Tuning a nanobody against a proteasome alpha-type subunit protein

How can a binder cover exposed hydrophobic side chains without stranding the charged groups beside them? That is the problem posed by this site on a proteasome alpha-type subunit domain-containing protein from Apansporoblastina, where a helix and nearby loops mix aromatic, acidic and basic residues.

Target sequence: MFLDPEKSLNLFSSKGKLTQCDNALKAALNSALSLGCSSNDGAVIMSCKSLSSLVDKKNYHKVFQVCPSIGVTYSGLQPDFRAQLVVAQRICQDYFDVYWRFPYLDVFINEFCLSVQEFSQKGGLRPFGTFLIFCGETKNGPCCYQMDPSGSFKQVELVTAGKNYEEAIKFLEKRRENLDDNIVNGVNVLKEFEGR

Starting nanobody: QVQLQESGGGLVQAGGSLRLSCAASGRTSSLRAMGWFRQAPGKEREFVTAIRFPGGIKNYADSVKGRFTISRDNAKNTAYLQMNSLKPEDTAVYYCAGRPEAKRLGEPPDIYWGQGTQVTVSS

In silico complex, binder last:
Amino acid sequence: MFLDPEKSLNLFSSKGKLTQCDNALKAALNSALSLGCSSNDGAVIMSCKSLSSLVDKKNYHKVFQVCPSIGVTYSGLQPDFRAQLVVAQRICQDYFDVYWRFPYLDVFINEFCLSVQEFSQKGGLRPFGTFLIFCGETKNGPCCYQMDPSGSFKQVELVTAGKNYEEAIKFLEKRRENLDDNIVNGVNVLKEFEGR
Amino acid sequence: QVQLQESGGGLVQAGGSLRLSCAASGRTSSLRAMGWFRQAPGKEREFVTAIRFPGGIKNYADSVKGRFTISRDNAKNTAYLQMNSLKPEDTAVYYCAGRPEAKRLGEPPDIYWGQGTQVTVSS
Repeated sequence: MFLDPEKSLNLFSSKGKLTQCDNALKAALNSALSLGCSSNDGAVIMSCKSLSSLVDKKNYHKVFQVCPSIGVTYSGLQPDFRAQLVVAQRICQDYFDVYWRFPYLDVFINEFCLSVQEFSQKGGLRPFGTFLIFCGETKNGPCCYQMDPSGSFKQVELVTAGKNYEEAIKFLEKRRENLDDNIVNGVNVLKEFEGR
Repeated sequence: QVQLQESGGGLVQAGGSLRLSCAASGRTSSLRAMGWFRQAPGKEREFVTAIRFPGGIKNYADSVKGRFTISRDNAKNTAYLQMNSLKPEDTAVYYCAGRPEAKRLGEPPDIYWGQGTQVTVSS
């Protein structure tokens, strides 16, 4: 049992203990499929719930604008994502207040991850139950980033998260090309698993 | 709405100094930052300097660091640009800019522009 029986902080067992970050990741992987893909000519992110919107760079249901140059989608708990989105958007506005331009994606990611790490490490707080996928521009061109509930992040050319994510990534790995192909193949994958 | 009125422009010799003022009126409590841009003939408007009201954080273009200083008078809702060691390259129309809080997070904030004031630096 974890240290507070009315709160699921940690579980102790003969197999070792589970952490809140492991539980948060499990919650994210059981939710609707999301993906991100980049190429030299652009980056795209998509989610199952708004396939008609996925043909452009932004999705109004599960794909959101952090700022005009940075998009985000997620798999996991919507209320947790909404809280994270507000923090992300404020980071970009605070940056704009100083520089009168929005940050490159890598600059933003390094600041945003600190907010996620704070929640994963502080006592009395639970980590967010989300797996985040960002797209945008760096000085080196378009890219995607993933971020898990602990705030650990990684630049990726292809990522999937949520239900059926392993099958989705295997399909897309073989077919990753230019932006237009990535959009078409991403939509096809999302439609295939949405029907399941 | 916020209105911005620049003053203090004029003709000055190289090496000289000018002080520009920008008075803000209207719903000035919504402003989070004020700054200065400039536009030389045939060129795009370029950033010169800005001050963020929370924290008083200042940012300067490399071309003016050490020569220009931005400041703010909260009581008068006025930003100032002290320009020292002026060069002929500083000749431009100088525009005051004000940035309010964004109406929606994730969208570009509005930028309010003044009418501009001419600064001419003769050799």

Numbering runs sequentially along each chain, not by an antibody scheme. Every structure and outcome here is a model's prediction, and none is a laboratory measurement.

At the start, the binder surrounds target W100 with framework F37 and F47 and several CDR residues, while binder R32 and R99 pair with target D97. Each mutant is built on and compared with the best design so far, called the template.

Mutant 1. Changing G to K at position 98, R to I at 99 and P to D at 109, all in CDR3, greatly weakens predicted affinity. No reliable pose emerges. In the template, binder R99 pairs with target D97 and lies against target F96 and W100, while binder P109 rests on that same F96. Losing the ion pair and putting charges beside aromatic rings could both be costly.

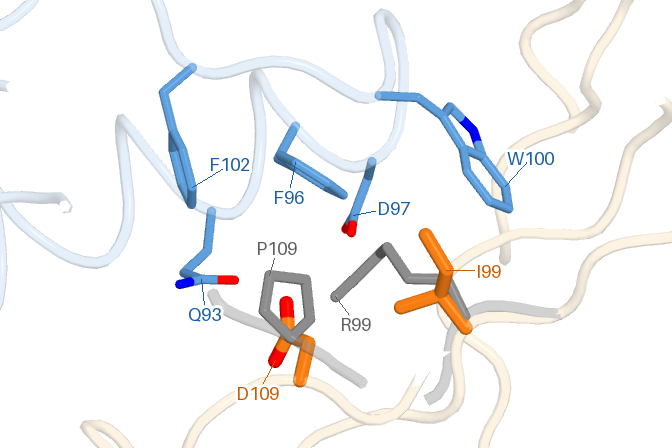
R to I at 99 and P to D at 109, overlaid on the template's pose near target F96, D97 and W100, with old side chains gray, new ones orange and target residues blue. Here and below, any dashes link polar atoms that lie close in one sampled model; the text goes by what most predictions agree on, which may be fewer bonds.

Mutant 2. With A to G at position 50, I to R at 57 and G to A at 106, the nanobody is predicted to bind more strongly. In CDR2, R57 keeps the contact with target V98 and adds a hydrogen bond to target Y99, while G50 largely withdraws from target W100. In CDR3, A106 packs against target Q65, replacing a backbone hydrogen bond. Arginine's long stem and polar tip plausibly suit the valine and tyrosine, though no mutation is tested alone. This becomes the template.

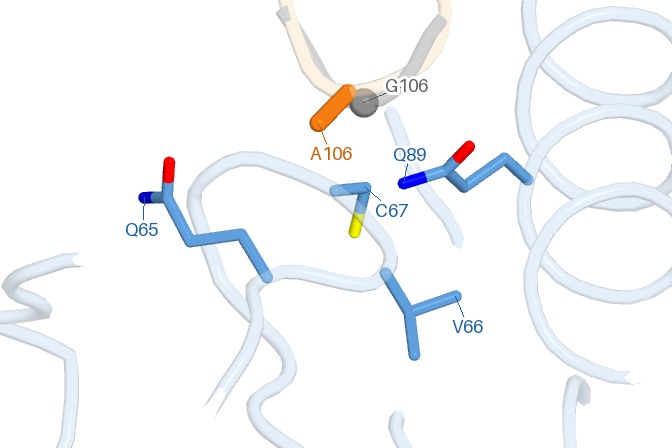
G to A at 106, beside target Q65, V66, C67 and Q89.

Mutant 3. Predicted binding with L to Y at position 105 and A to M at 106 trails the template's. Both CDR3 positions keep their partners: target Q89 and Q93 for 105, target Q65 for 106. However, binder E101 loses its salt bridge to target R90, and binder P108 leaves target F102. The added bulk may shift the loop.

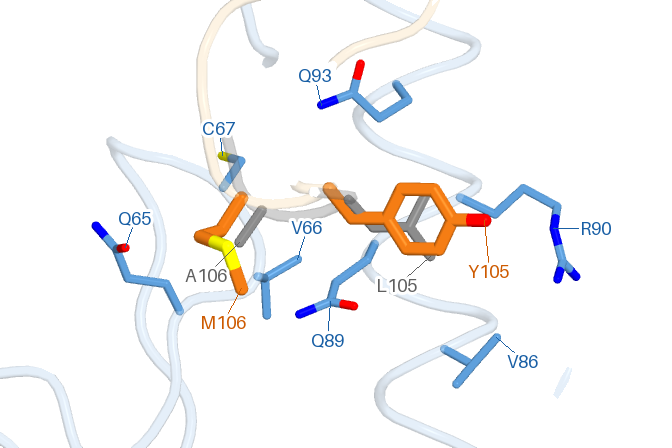
L to Y at 105 and A to M at 106, near target Q65, Q89 and Q93.

Mutant 4. Try G to S at position 35, R to G at 104 and A to M at 106, and modelled binding drops sharply. The model finds no convincing placement. Binder G35, in CDR1, and R104 only graze target W100 and Q93, respectively, so lost contacts explain little. Crowding near the tryptophan or a looser CDR3 might be responsible.

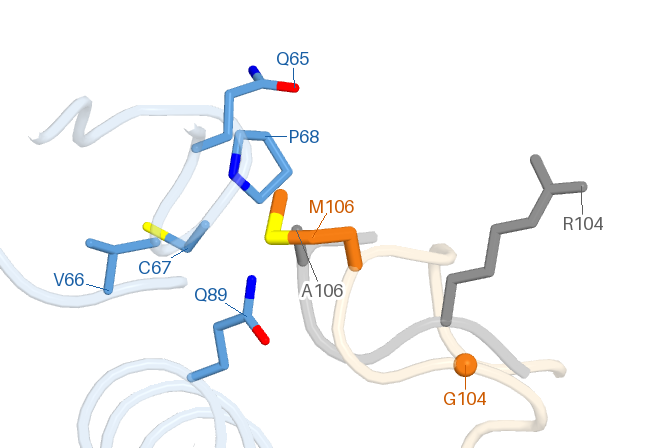
A to M at 106 and R to G at 104, near target Q65, P68 and Q89.

Mutant 5. Introducing N to K at position 59 and I to Y at 111 raises predicted binding. CDR2 residue 59 shifts from target V98 and Y99 to Y99 and W100, aromatic rings that can suit lysine's long chain. Binder Y111 touches target W100, as isoleucine did, and binder A33 regains contact there. Better coverage of the tryptophan may offset the loss of salt bridges from binder R32 and R52. Both mutations enter the template.

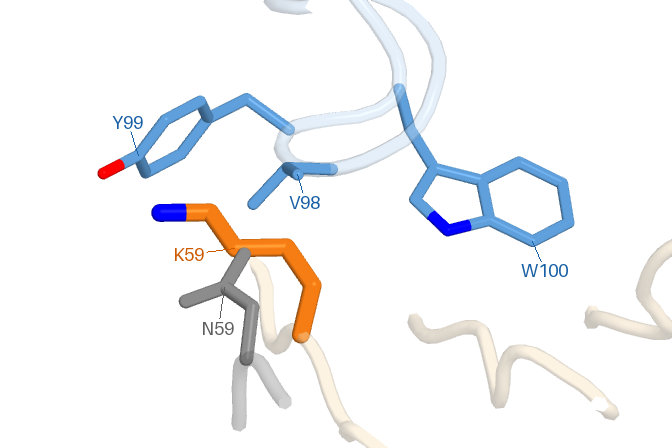
N to K at 59, beside target V98, Y99 and W100.

Mutant 6. The binder bearing A to Y at position 33 and R to S at 99 falls far below the template in predicted binding. Its pose is unresolved. Serine is probably too short to replace binder R99, which covers target W100 and hydrogen-bonds to the backbone of target F96 and D97. Tyrosine may also overfill the space where CDR1 meets that tryptophan.

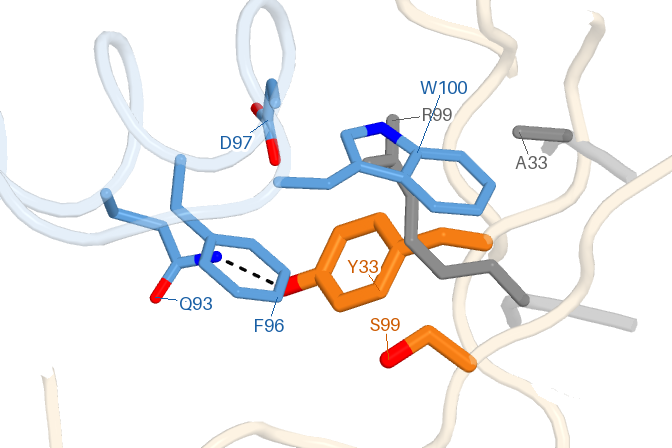
R to S at 99 and A to Y at 33, near target F96, D97 and W100.

Mutant 7. Combining R to W at position 52, R to I at 99 and L to S at 105 severely weakens predicted affinity. No dependable complex forms in the model. Binder R52 and R99 both lie against target D97, which hydrophobic replacements would leave short of polar partners. Serine also offers less than leucine for packing against target Q89.

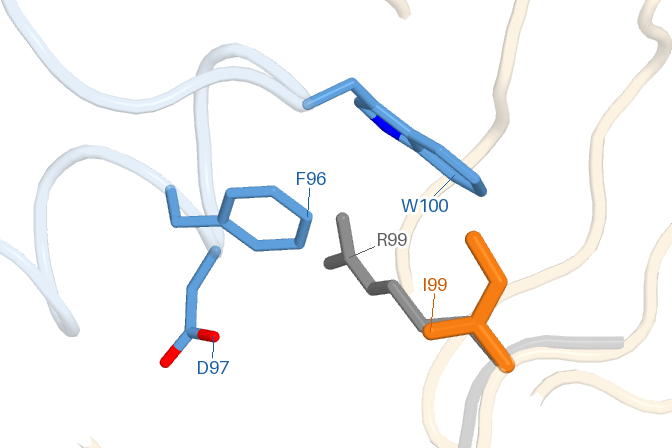
R to I at 99, overlaid on the template's pose beside target F96, D97 and W100.

Mutant 8. All told, the mutant with R to H at position 99, E to D at 107 and Y back to I at 111 is predicted to bind more strongly. Binder H99 gives up arginine's backbone hydrogen bonds but packs against target F96, D97 and W100, where a polar ring seems well suited. Binder D107 makes a backbone hydrogen bond with target Q93, which glutamate only brushed, and binder I111 stays on target W100. Binder R32 also recovers its salt bridges to target D94 and D97. The credit cannot be divided, and all three mutations carry forward.

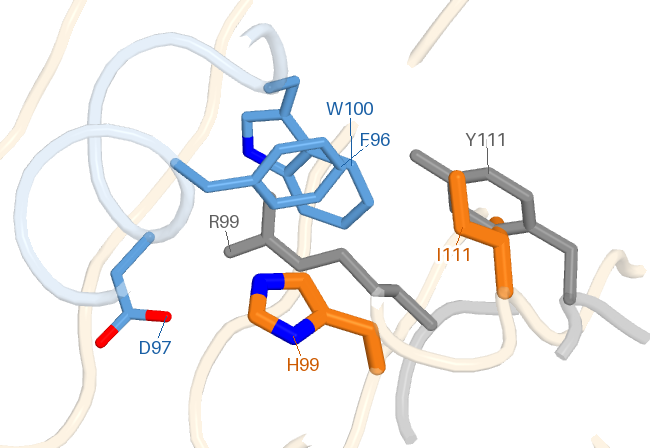
R to H at 99 and Y to I at 111, beside target F96, D97 and W100.

Mutant 9. Predicted binding with A to V at position 97, L to G at 105 and I to L at 111 lags far behind the template's. The pose is uncertain. Binder A97 and I111 both touch target W100, so even modest changes of shape may spoil the fit. Glycine also removes the side chain resting on target Q89.

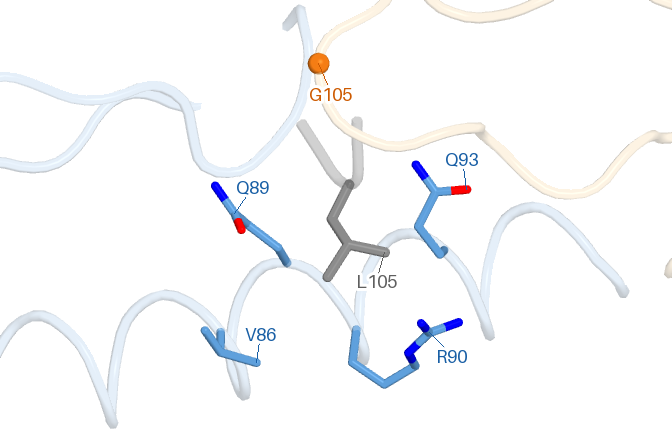
L to G at 105, overlaid on the template's pose near target Q89, R90 and Q93.

Mutant 10. With L to F at position 105, D to E at 107 and I to M at 111, binding drops steeply, according to the model. No trustworthy pose is found. The template uses these positions to meet target Q89, Q93 and W100. Earlier templates tolerate glutamate at 107, so suspicion falls more on the other mutations or on the combination.

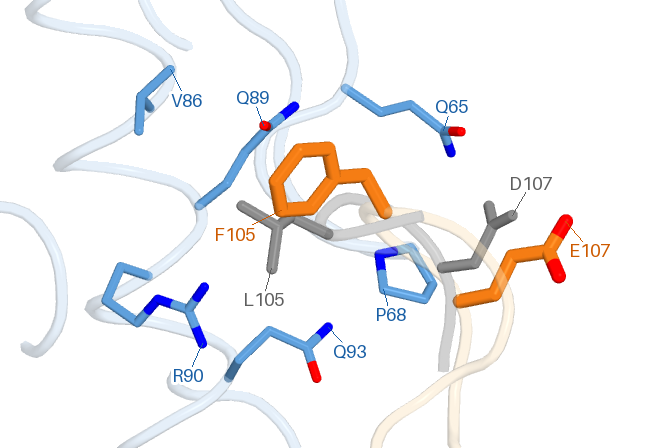
L to F at 105 and D to E at 107, near target Q89, R90 and Q93.

Mutant 11. Introducing A to F at position 106, D to V at 107 and P to W at 109 greatly lowers predicted binding. The model cannot place this mutant with confidence. These CDR3 residues normally meet target Q65, Q93 and F96, respectively. Large rings may not fit there, and removing proline may relax the loop's shape.

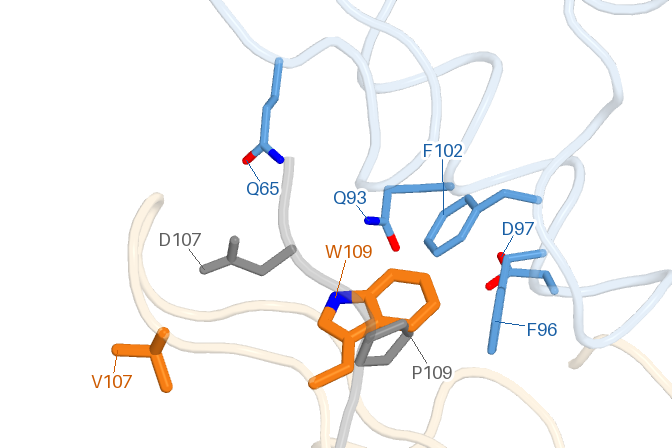
P to W at 109 and D to V at 107, overlaid on the template's pose near target Q93, F96 and F102.

Mutant 12. The binder bearing R to G at position 32, G to S at 35 and L to Y at 105 underperforms the template by a wide margin in predicted binding. No clear pose results. Glycine removes a like charge near target R90, but also the salt bridges to target D94 and D97, probably a poor trade. The other mutations each appear in an earlier weaker mutant and may contribute.

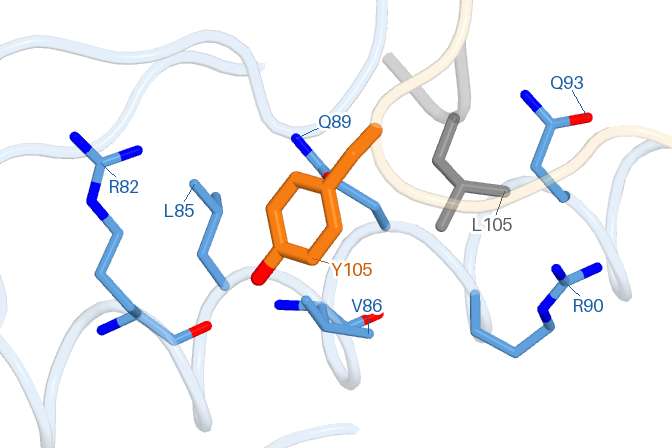
L to Y at 105, overlaid on the template's pose near target V86, Q89 and Q93.

Mutant 13. Changing R to Y at position 52 and H to K at 99 weakens predicted affinity. Binder Y52 still lies against target D97 and V98 but cannot form arginine's salt bridges to target D94 and D97. Binder K99 keeps histidine's packing partners and adds a salt bridge to target D97. That gain apparently fails to cover the loss in CDR2, though lysine could carry its own cost.

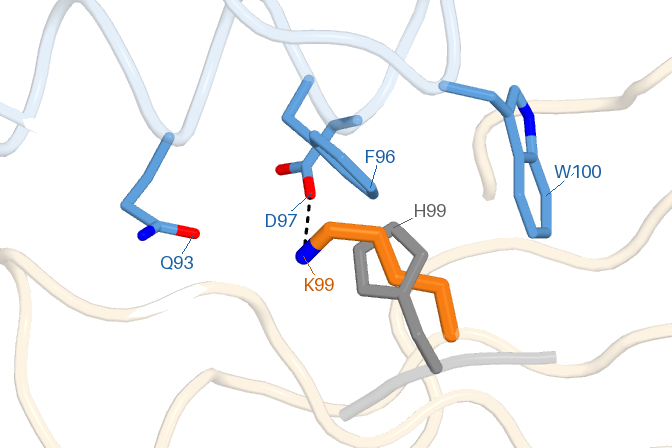
H to K at 99, beside target F96, D97 and W100.

Mutant 14. The mutant with A to P at position 33 and P to L at 109 is predicted to bind much more weakly. Its placement is unreliable. In the template, binder A33 touches target D97 and binder P109 touches target F96. Adding one proline and removing another could distort both CDR1 and CDR3.

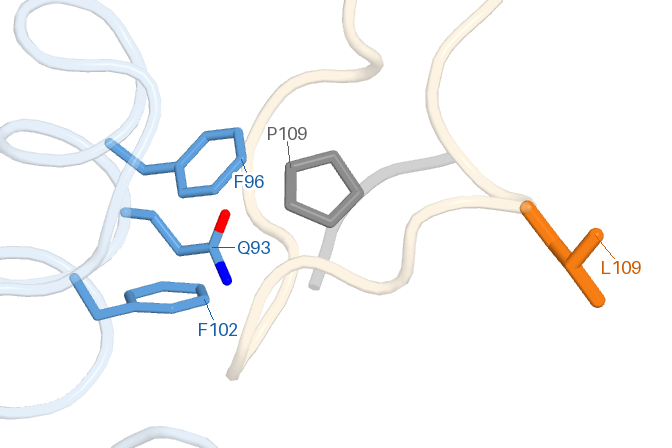
P to L at 109, overlaid on the template's pose near target Q93, F96 and F102.

Mutant 15. Predicted binding with E to Y at position 101 and I to L at 111 falls far short of the template's. Binder L111 still touches target W100, but binder Y101 finds no lasting partner, whereas glutamate pairs with target R90. Binder R32 and R52 also lose their salt bridges to target D94. A disrupted charge network is a plausible cause, though leucine may share the blame.

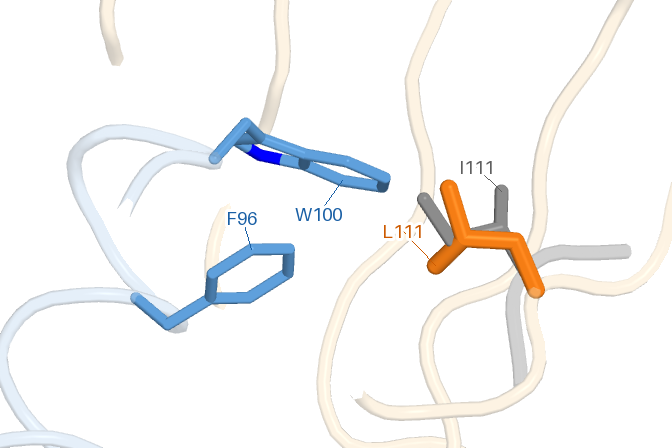
I to L at 111, beside target F96 and W100.

Mutant 16. Try R to F at position 32, R to K at 52 and A to M at 102, and modelled binding drops heavily. The model settles on no credible pose. Both binder arginines pair with target D94 and D97. Phenylalanine lacks their charge, and lysine may bridge neighboring acids less well. Binder A102 only skims target Q93, so its role is unclear.

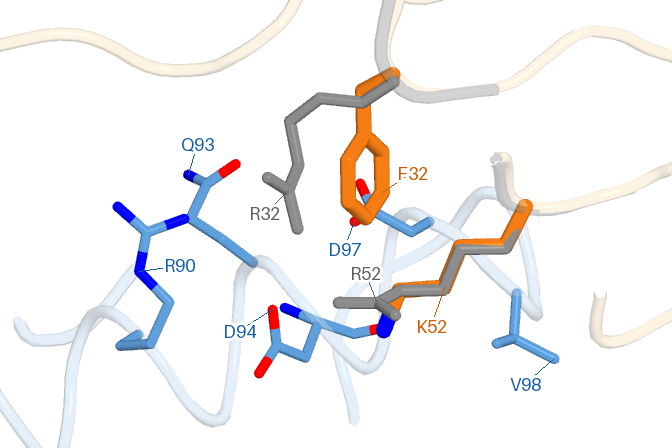
R to K at 52 and R to F at 32, overlaid on the template's pose near target R90, D94 and D97.

The best design is mutant 8, with a confidently modelled interface and predicted binding far stronger than at the start. It carries G50, R57, K59, H99, A106 and D107.

Final sequence: QVQLQESGGGLVQAGGSLRLSCAASGRTSSLRAMGWFRQAPGKEREFVTGIRFPGGRKKYADSVKGRFTISRDNAKNTAYLQMNSLKPEDTAVYYCAGHPEAKRLADPPDIYWGQGTQVTVSS

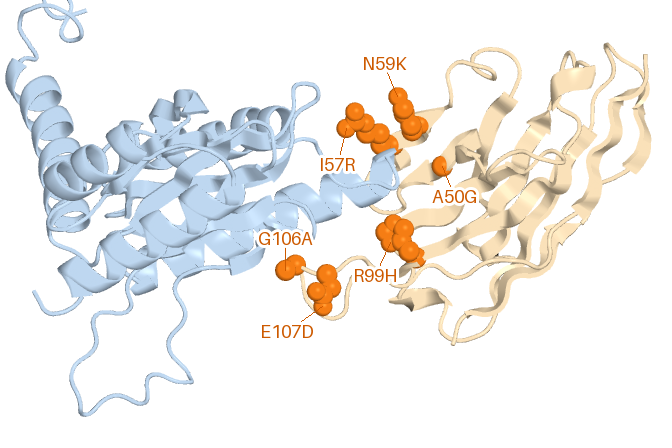
The final complex, with the target pale blue, the binder pale orange and side chains that differ from the start shown as orange spheres.

For this target, the predictions favor a close-fitting pocket around its W100, built from binder F37, F47, A97, H99 and I111. They favor complementary charges along its helix: binder R32 and R52 for target D94 and D97, and binder E101 for target R90. Long basic side chains at binder positions 57 and 59 suit target V98 and Y99. In CDR3, L105, A106 and D107 meet the target's glutamines, while P108 and P109 cover target P68, F102 and F96.

Since the mutations come in groups, the cautions are inferences. The predictions argue against removing those paired charges, placing isoleucine or serine at binder position 99, enlarging the small residues at 33, 35 and 97, putting bulky groups at 105 and 106, or replacing the proline at 109.